Side-chain swaps in a minibinder against a Williamsia CARDB protein

The target is a CARDB domain-containing protein from Williamsia.

Target sequence: MRRWSRSLTTVLATACAASALVAGVSSASAAPARPDLVVSLPELGPRNFPPQVPFVIRIVNRGTATATNIAVAVSGIPPTASDGFTIEAIRPGQTMTVHTRSLLGRFYIGQSTVTAREAERDANPANNTITGFRFLVG

Starting binder sequence: MKYKLKQSYDSKGNPYYYYEVDDPSIPVEIIPSDSTFSVLDKELTKEELAAIRDKDGNLLFPILNQ

The two are predicted to dock like this:
Amino acid sequence: MRRWSRSLTTVLATACAASALVAGVSSASAAPARPDLVVSLPELGPRNFPPQVPFVIRIVNRGTATATNIAVAVSGIPPTASDGFTIEAIRPGQTMTVHTRSLLGRFYIGQSTVTAREAERDANPANNTITGFRFLVG
Amino acid sequence: MKYKLKQSYDSKGNPYYYYEVDDPSIPVEIIPSDSTFSVLDKELTKEELAAIRDKDGNLLFPILNQ
Repeated sequence: MRRWSRSLTTVLATACAASALVAGVSSASAAPARPDLVVSLPELGPRNFPPQVPFVIRIVNRGTATATNIAVAVSGIPPTASDGFTIEAIRPGQTMTVHTRSLLGRFYIGQSTVTAREAERDANPANNTITGFRFLVG
Repeated sequence: MKYKLKQSYDSKGNPYYYYEVDDPSIPVEIIPSDSTFSVLDKELTKEELAAIRDKDGNLLFPILNQ
């Protein structure tokens, strides 16, 4: 059973016989494809970078389109916990785990904010940023 | 499954490394490193990728060995 769509996508369907055809090929009604980047509060990473331990941040694209040119920022108090970088692309459903260059010792106590901002219009901009208190011991 | 080592940058031009994999359900690590790698952009197995070491002898992607 095929539904007629009122979405932005309109394609003409040619049907046999005397069907009462409103012009348009019916594809399933689709919301616009958009990325939806969801960020996590930082955790402490493994000691692979002497002599400090990086933050580990998870970024997930829960949307239906690839996010590109993603600016990621981590800020903390004190400011030495801050870092920034760019990711080229995060595909739908993909999880990116990022180890930052802004290194702390074996622990972090303080507030942190993580933001990921892609070039495309995000489906849920509120979850592109998270702020919270961290008490992390490595 | 095939992986490919990729390079990206922070805002100061310092390199980050990650891997490209066709299955988006597989998590991807992004790691800062000042090393260079001859296998950049080559197709690798997971085992080959997990064995890459930086100039200091540390595994580039240690989580792949867990």

All structures and binding changes here are computed predictions, with no measurement to confirm them.

1. What happens on swapping the binder's valine 21 to alanine? Predicted binding is essentially unchanged. This loop residue hydrogen-bonds to the target's Arg91 through its backbone, and alanine does the same, which probably explains why trimming the side chain costs so little. The starting sequence remains the working design.

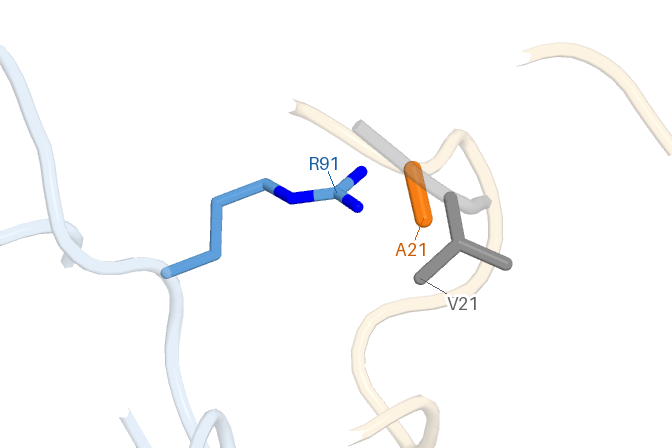
Valine 21 to alanine beside the target's Arg91, with the old side chain gray, the new one orange and the target blue. The close-ups each come from a single predicted structure, whose polar contacts are dashed; the text counts only contacts that most of the models share.

2. How does the binder fare on changing isoleucine 31 to glutamate? It is a far poorer predicted binder. Ile31, in the third strand, rests against the target's His99, whereas the glutamate design has no reliable modelled placement. A charged group may be a poor substitute for that nonpolar contact.

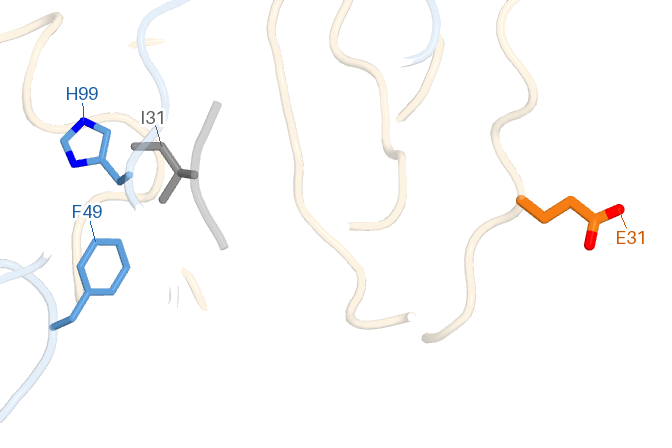
Isoleucine 31 to glutamate, overlaid on the earlier pose with target Phe49 and His99.

3. What about isoleucine 31 to histidine? Predicted affinity decreases sharply, and the binding geometry is uncertain. With both polar replacements faring badly, a hydrophobic partner for the target's His99 seems preferable, and Ile31 stays.

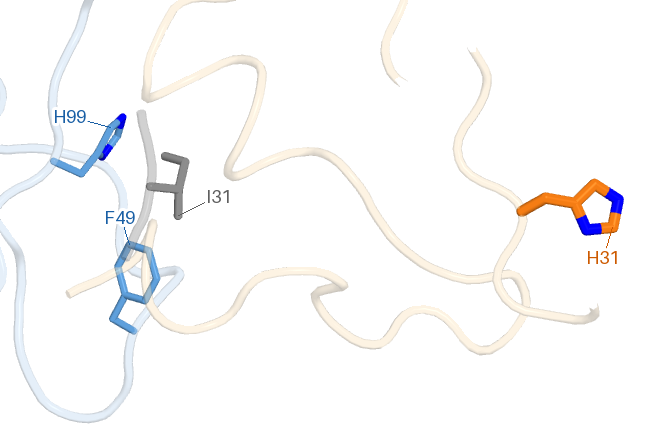
Isoleucine 31 to histidine, overlaid on the earlier pose with target Phe49 and His99.

4. What follows from swapping glutamate 29 to glutamine? Predicted binding is greatly reduced. Glu29, also in the binder's third strand, lies against the target's Thr97 and hydrogen-bonds to its His99. Glutamine has a similar shape yet yields no dependable complex, suggesting that the negatively charged carboxylate matters.

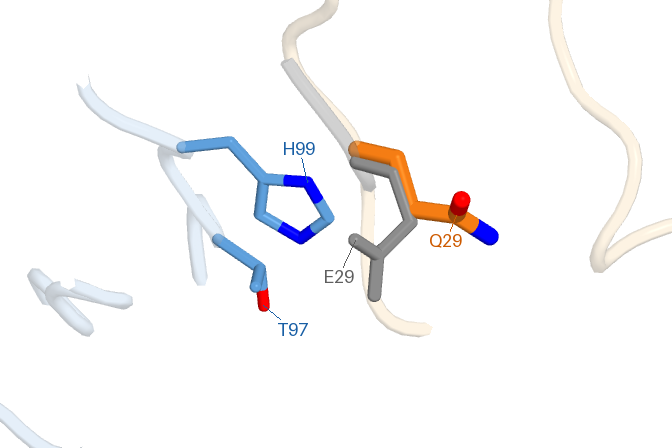
Glutamate 29 to glutamine, near target Thr97 and His99.

5. What is the effect of changing glutamate 29 to isoleucine? The swap is predicted to weaken binding severely. Isoleucine's side chain cannot replace the hydrogen bond to the target's His99. That is a plausible cause, although the model is too uncertain to show new contacts.

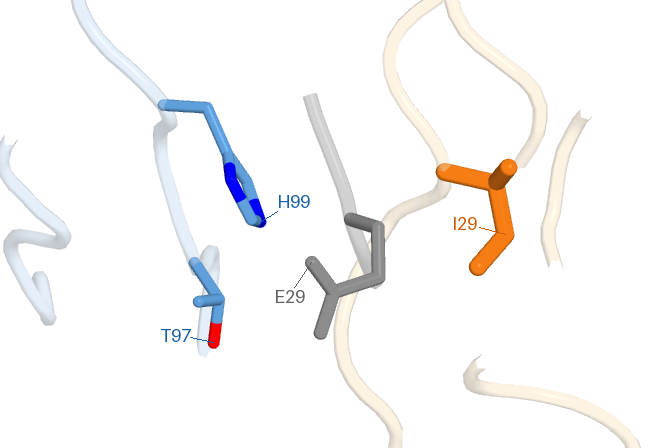
Glutamate 29 to isoleucine, set on the earlier pose beside target Thr97 and His99.

6. How does a swap of isoleucine 30 to threonine turn out? Predicted affinity decreases steeply, leaving no convincing bound arrangement. The binder's Ile30 pairs its backbone with target Thr97 and His99, as neighbouring strands do in a sheet, while its side chain nestles against target Ile87, Met96 and Val98. Smaller, polar threonine probably covers this hydrophobic patch poorly.

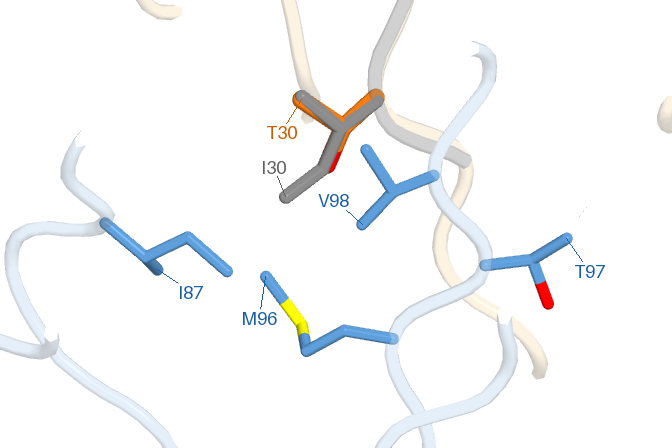
Isoleucine 30 to threonine, set on the earlier pose among target Ile87, Met96, Thr97 and Val98.

7. What does swapping glutamate 29 to leucine do? It gives a much poorer predicted binder whose position on the target is unresolved. Leucine has roughly glutamate's bulk, but its side chain offers the target's His99 no hydrogen-bond partner, so size alone appears insufficient.

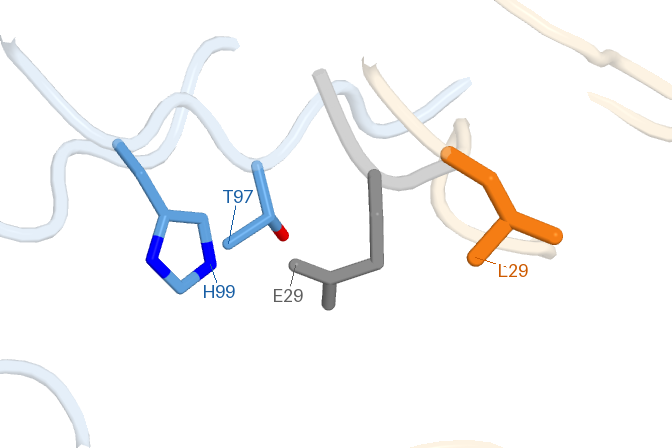
Glutamate 29 to leucine, superimposed on the earlier pose with target Thr97 and His99.

8. And isoleucine 30 to tryptophan? Predicted binding is much reduced, with no trustworthy fit. The large ring system may be too bulky to sit against target Ile87, Met96 and Val98 while the backbones stay paired. Together with the threonine design, this suggests that both size and nonpolar character count here.

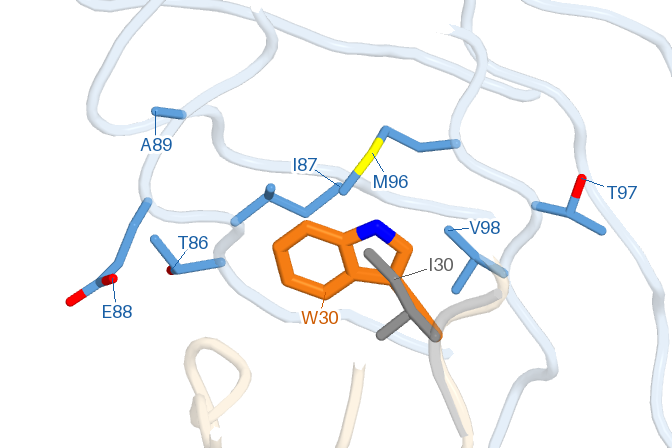
Isoleucine 30 to tryptophan, superimposed on the earlier pose, with target residues including Ile87, Met96 and Val98.

9. What comes of changing glutamate 29 to valine? This is predicted to weaken binding greatly, and the binder cannot be placed with confidence. Valine generally suits strands, but that apparently cannot make up for losing the polar contact with the target's His99. The working design keeps Glu29.

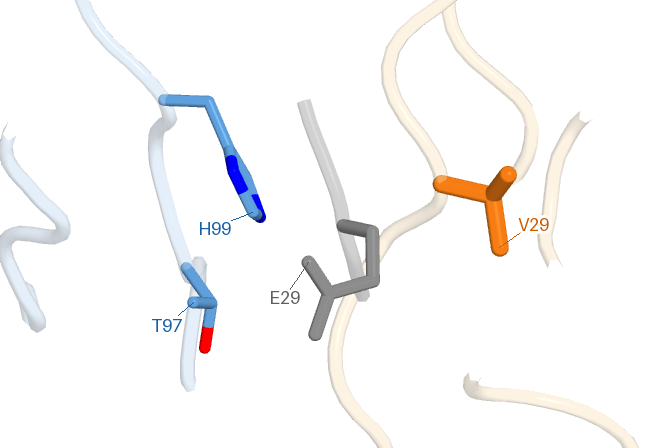
Glutamate 29 to valine, overlaid on the earlier pose with target Thr97 and His99.

10. How does the binder respond to swapping proline 24 to leucine? Its predicted affinity decreases greatly, and no clear binding mode emerges. Pro24 sits in a loop against the target's Gln94. Its ring restricts the backbone, so a longer, more flexible leucine may disturb the loop's shape or fit.

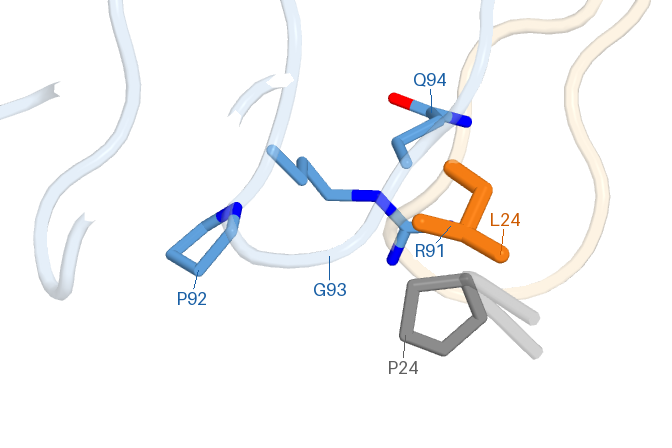
Proline 24 to leucine, set on the earlier pose beside target Arg91, Pro92, Gly93 and Gln94.

11. What happens with valine 21 to tyrosine? The design is a far poorer predicted binder, without a credible docked structure. Valine and alanine both allow the backbone hydrogen bond to the target's Arg91, so the likely difficulty is finding room for an aromatic ring. The working design is still the starting sequence.

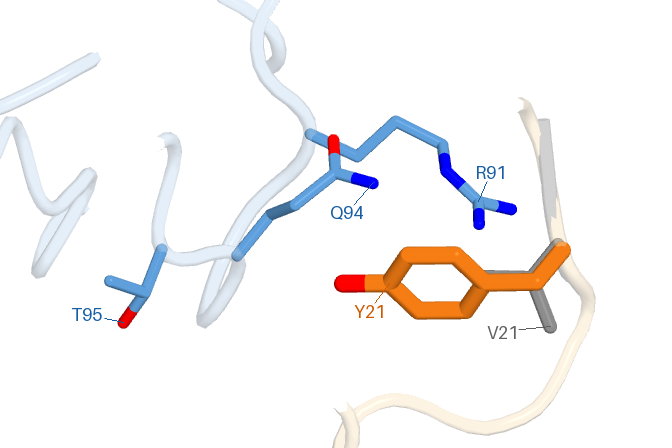
Valine 21 to tyrosine, set on the earlier pose beside target Arg91, Gln94 and Thr95.

12. What follows from swapping proline 27 to aspartate? Predicted binding is improved. Pro27, in the loop just before the third strand, only grazes the target's Thr95, whereas Asp27 settles against it. Elsewhere, binder Pro62 gains contact with target Pro46 and His99, and binder Ile63 with Pro46, while binder Asp34 loses its salt bridge to target Arg101. Removing proline's constraint may ease the chain's approach to the target strand. Asp27 joins the working design.

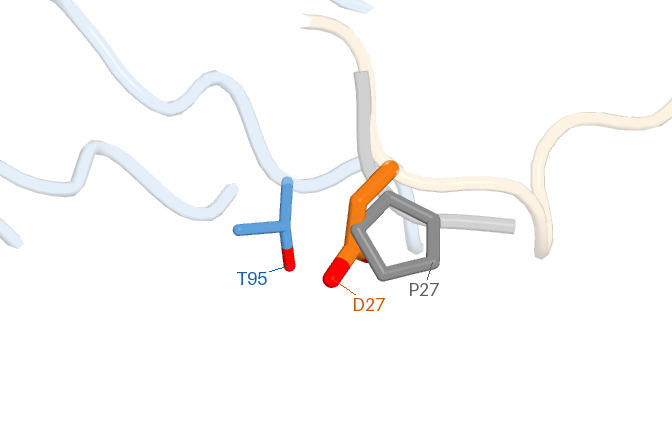
Proline 27 to aspartate, next to target Thr95.

13. What is the effect of changing proline 32 to tyrosine? Predicted affinity decreases sharply. Pro32, in the third strand, lies against target His99 and Arg101, and tyrosine keeps Arg101 but trades His99 for Phe85. The binder also loses Asp10's salt bridge to target Arg101 and Pro24's contact with target Arg91, so the large ring seems to disturb the fit beyond its own site.

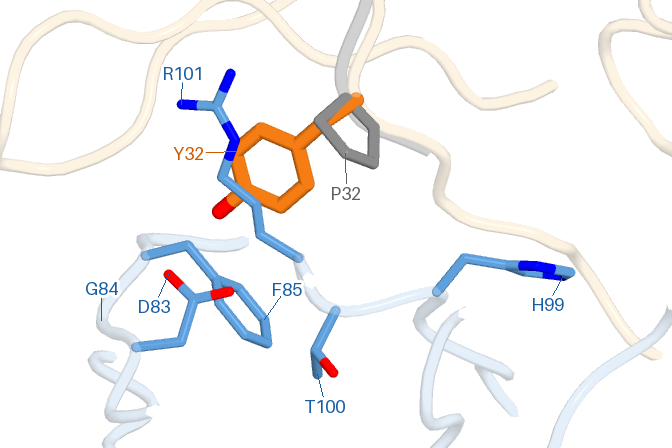
Proline 32 to tyrosine, with target residues including Phe85, His99 and Arg101.

14. What about proline 32 to valine? The swap is predicted to weaken binding severely and leaves the complex ill defined. Since even a compact replacement fares badly, proline's particular shape or rigidity may be what suits the surface formed by target His99 and Arg101. Pro32 stays.

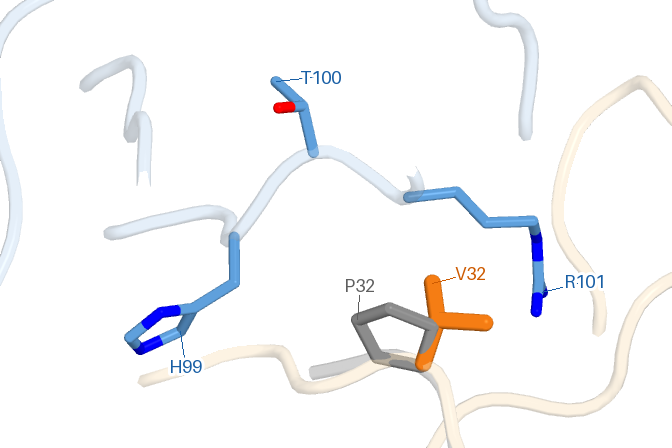
Proline 32 to valine, overlaid on the earlier pose with target His99, Thr100 and Arg101.

15. How does a swap of aspartate 23 to alanine turn out? Predicted binding is reduced. Asp23, in a loop, only brushes the target's Arg91. Ala23 makes a backbone hydrogen bond to target Gln94, and the binder shifts: its Lys6 forms a salt bridge with target Glu88, its Tyr18 meets target Ile87, and its Asp10 moves away from the like-charged target Asp83. However, binder Val21 and Asp22 lose their backbone hydrogen bonds to Arg91, which may outweigh those gains.

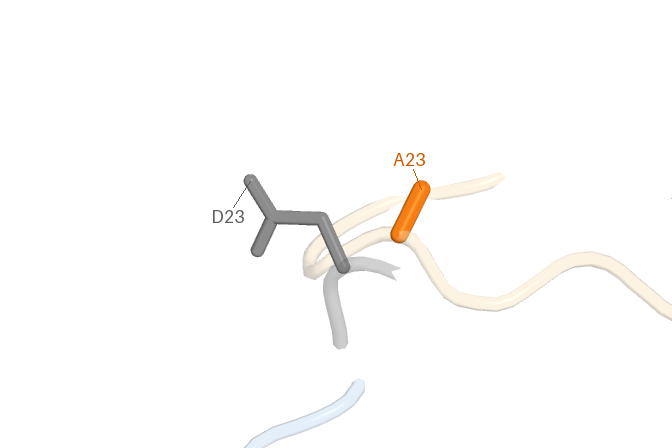
Aspartate 23 to alanine, with no target residue near enough to draw.

16. With Asp27 in place, what does swapping glutamate 29 to leucine do? It again makes a much poorer predicted binder with no reliable placement. Glu29 still hydrogen-bonds to the target's His99 in the working design, and the nearby loop swap apparently does not make that bond dispensable.

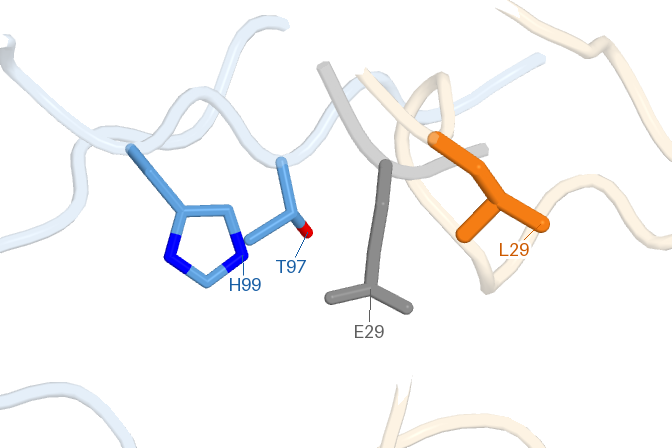
Glutamate 29 to leucine, set on the earlier pose beside target Thr97 and His99.

17. What comes of changing serine 8 to leucine? This is predicted to strengthen binding. Ser8, in the first strand, hydrogen-bonds to the backbone of target Thr86, while leucine instead lies against target Phe85 and Ile87. Covering these hydrophobic side chains is plausibly worth more than the lost bond. Binder Glu29 also regains contact with target Thr97, the salt bridge to target Arg101 passes from binder Asp10 to Asp34, and binder Pro62 leaves target Pro46 and His99. Leu8 joins the working design.

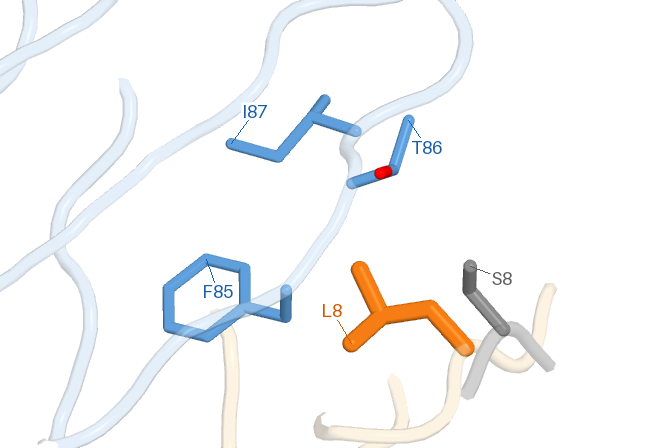
Serine 8 to leucine, near target Phe85, Thr86 and Ile87.

18. What happens on swapping aspartate 23 to glutamine? Predicted binding is greatly reduced. Aspartate's glancing contact with target Arg91 gives way to a glutamine with no consistent partner on the target. Binder Ile26 gains a backbone hydrogen bond to target Gln94, but binder Asp22 loses its own to Arg91. Both swaps at position 23 break that bond, suggesting that Asp23 helps position the loop, and it is retained.

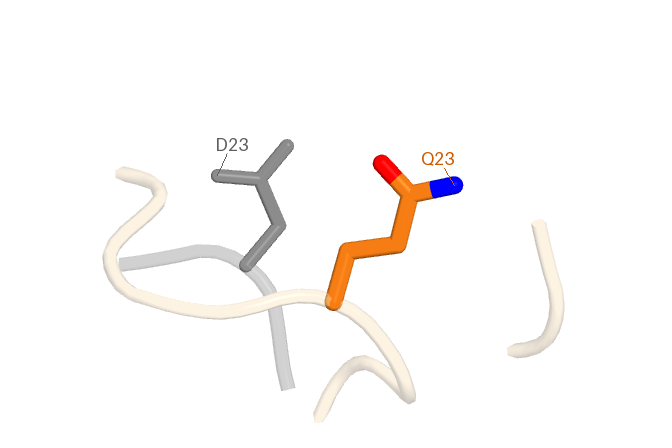
Aspartate 23 to glutamine, with no target residue within drawing distance.

The best design overall combines proline 27 to aspartate with serine 8 to leucine. It is a far better predicted binder than the start, and its interface is modelled with confidence.

Final binder sequence: MKYKLKQLYDSKGNPYYYYEVDDPSIDVEIIPSDSTFSVLDKELTKEELAAIRDKDGNLLFPILNQ

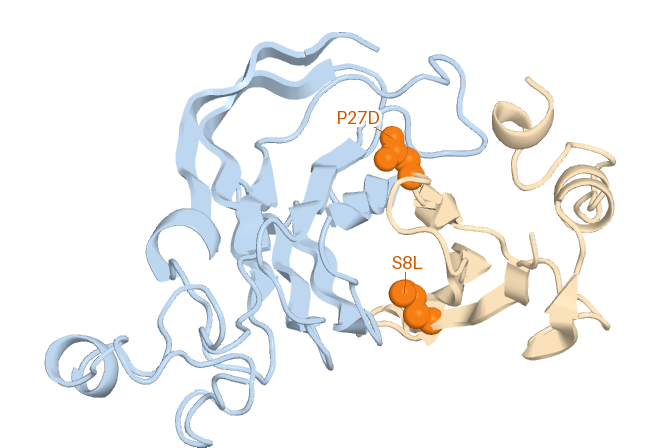
The whole final complex, with the target pale blue, the binder pale orange and side chains that differ from the start as orange spheres.

Against this target, the predictions favor a binder strand that pairs its backbone, through Val28 and Ile30, with target Thr95, Thr97 and His99. Medium-sized hydrophobic side chains suit the nonpolar surface alongside: Ile30 on target Ile87, Met96 and Val98, and Leu8 on target Phe85 and Ile87. Around the target's His99, the preferred binder residues are a hydrogen-bonding glutamate at 29, a nonpolar isoleucine at 31 and proline at 32. The target's Arg101 takes hydrogen bonds from binder Pro15 and Tyr16 and a salt bridge from Asp34, although no swap tests these.

In the binder loop that passes the target's Arg91, the predictions favor a small side chain at 21, aspartate at 23 and 27, and proline at 24. They disfavor large aromatic rings at binder positions 21, 30 and 32, polar replacements at 30 and 31, and removal of the carboxylate at 29 or at 23, even though Asp23 itself hardly meets the target.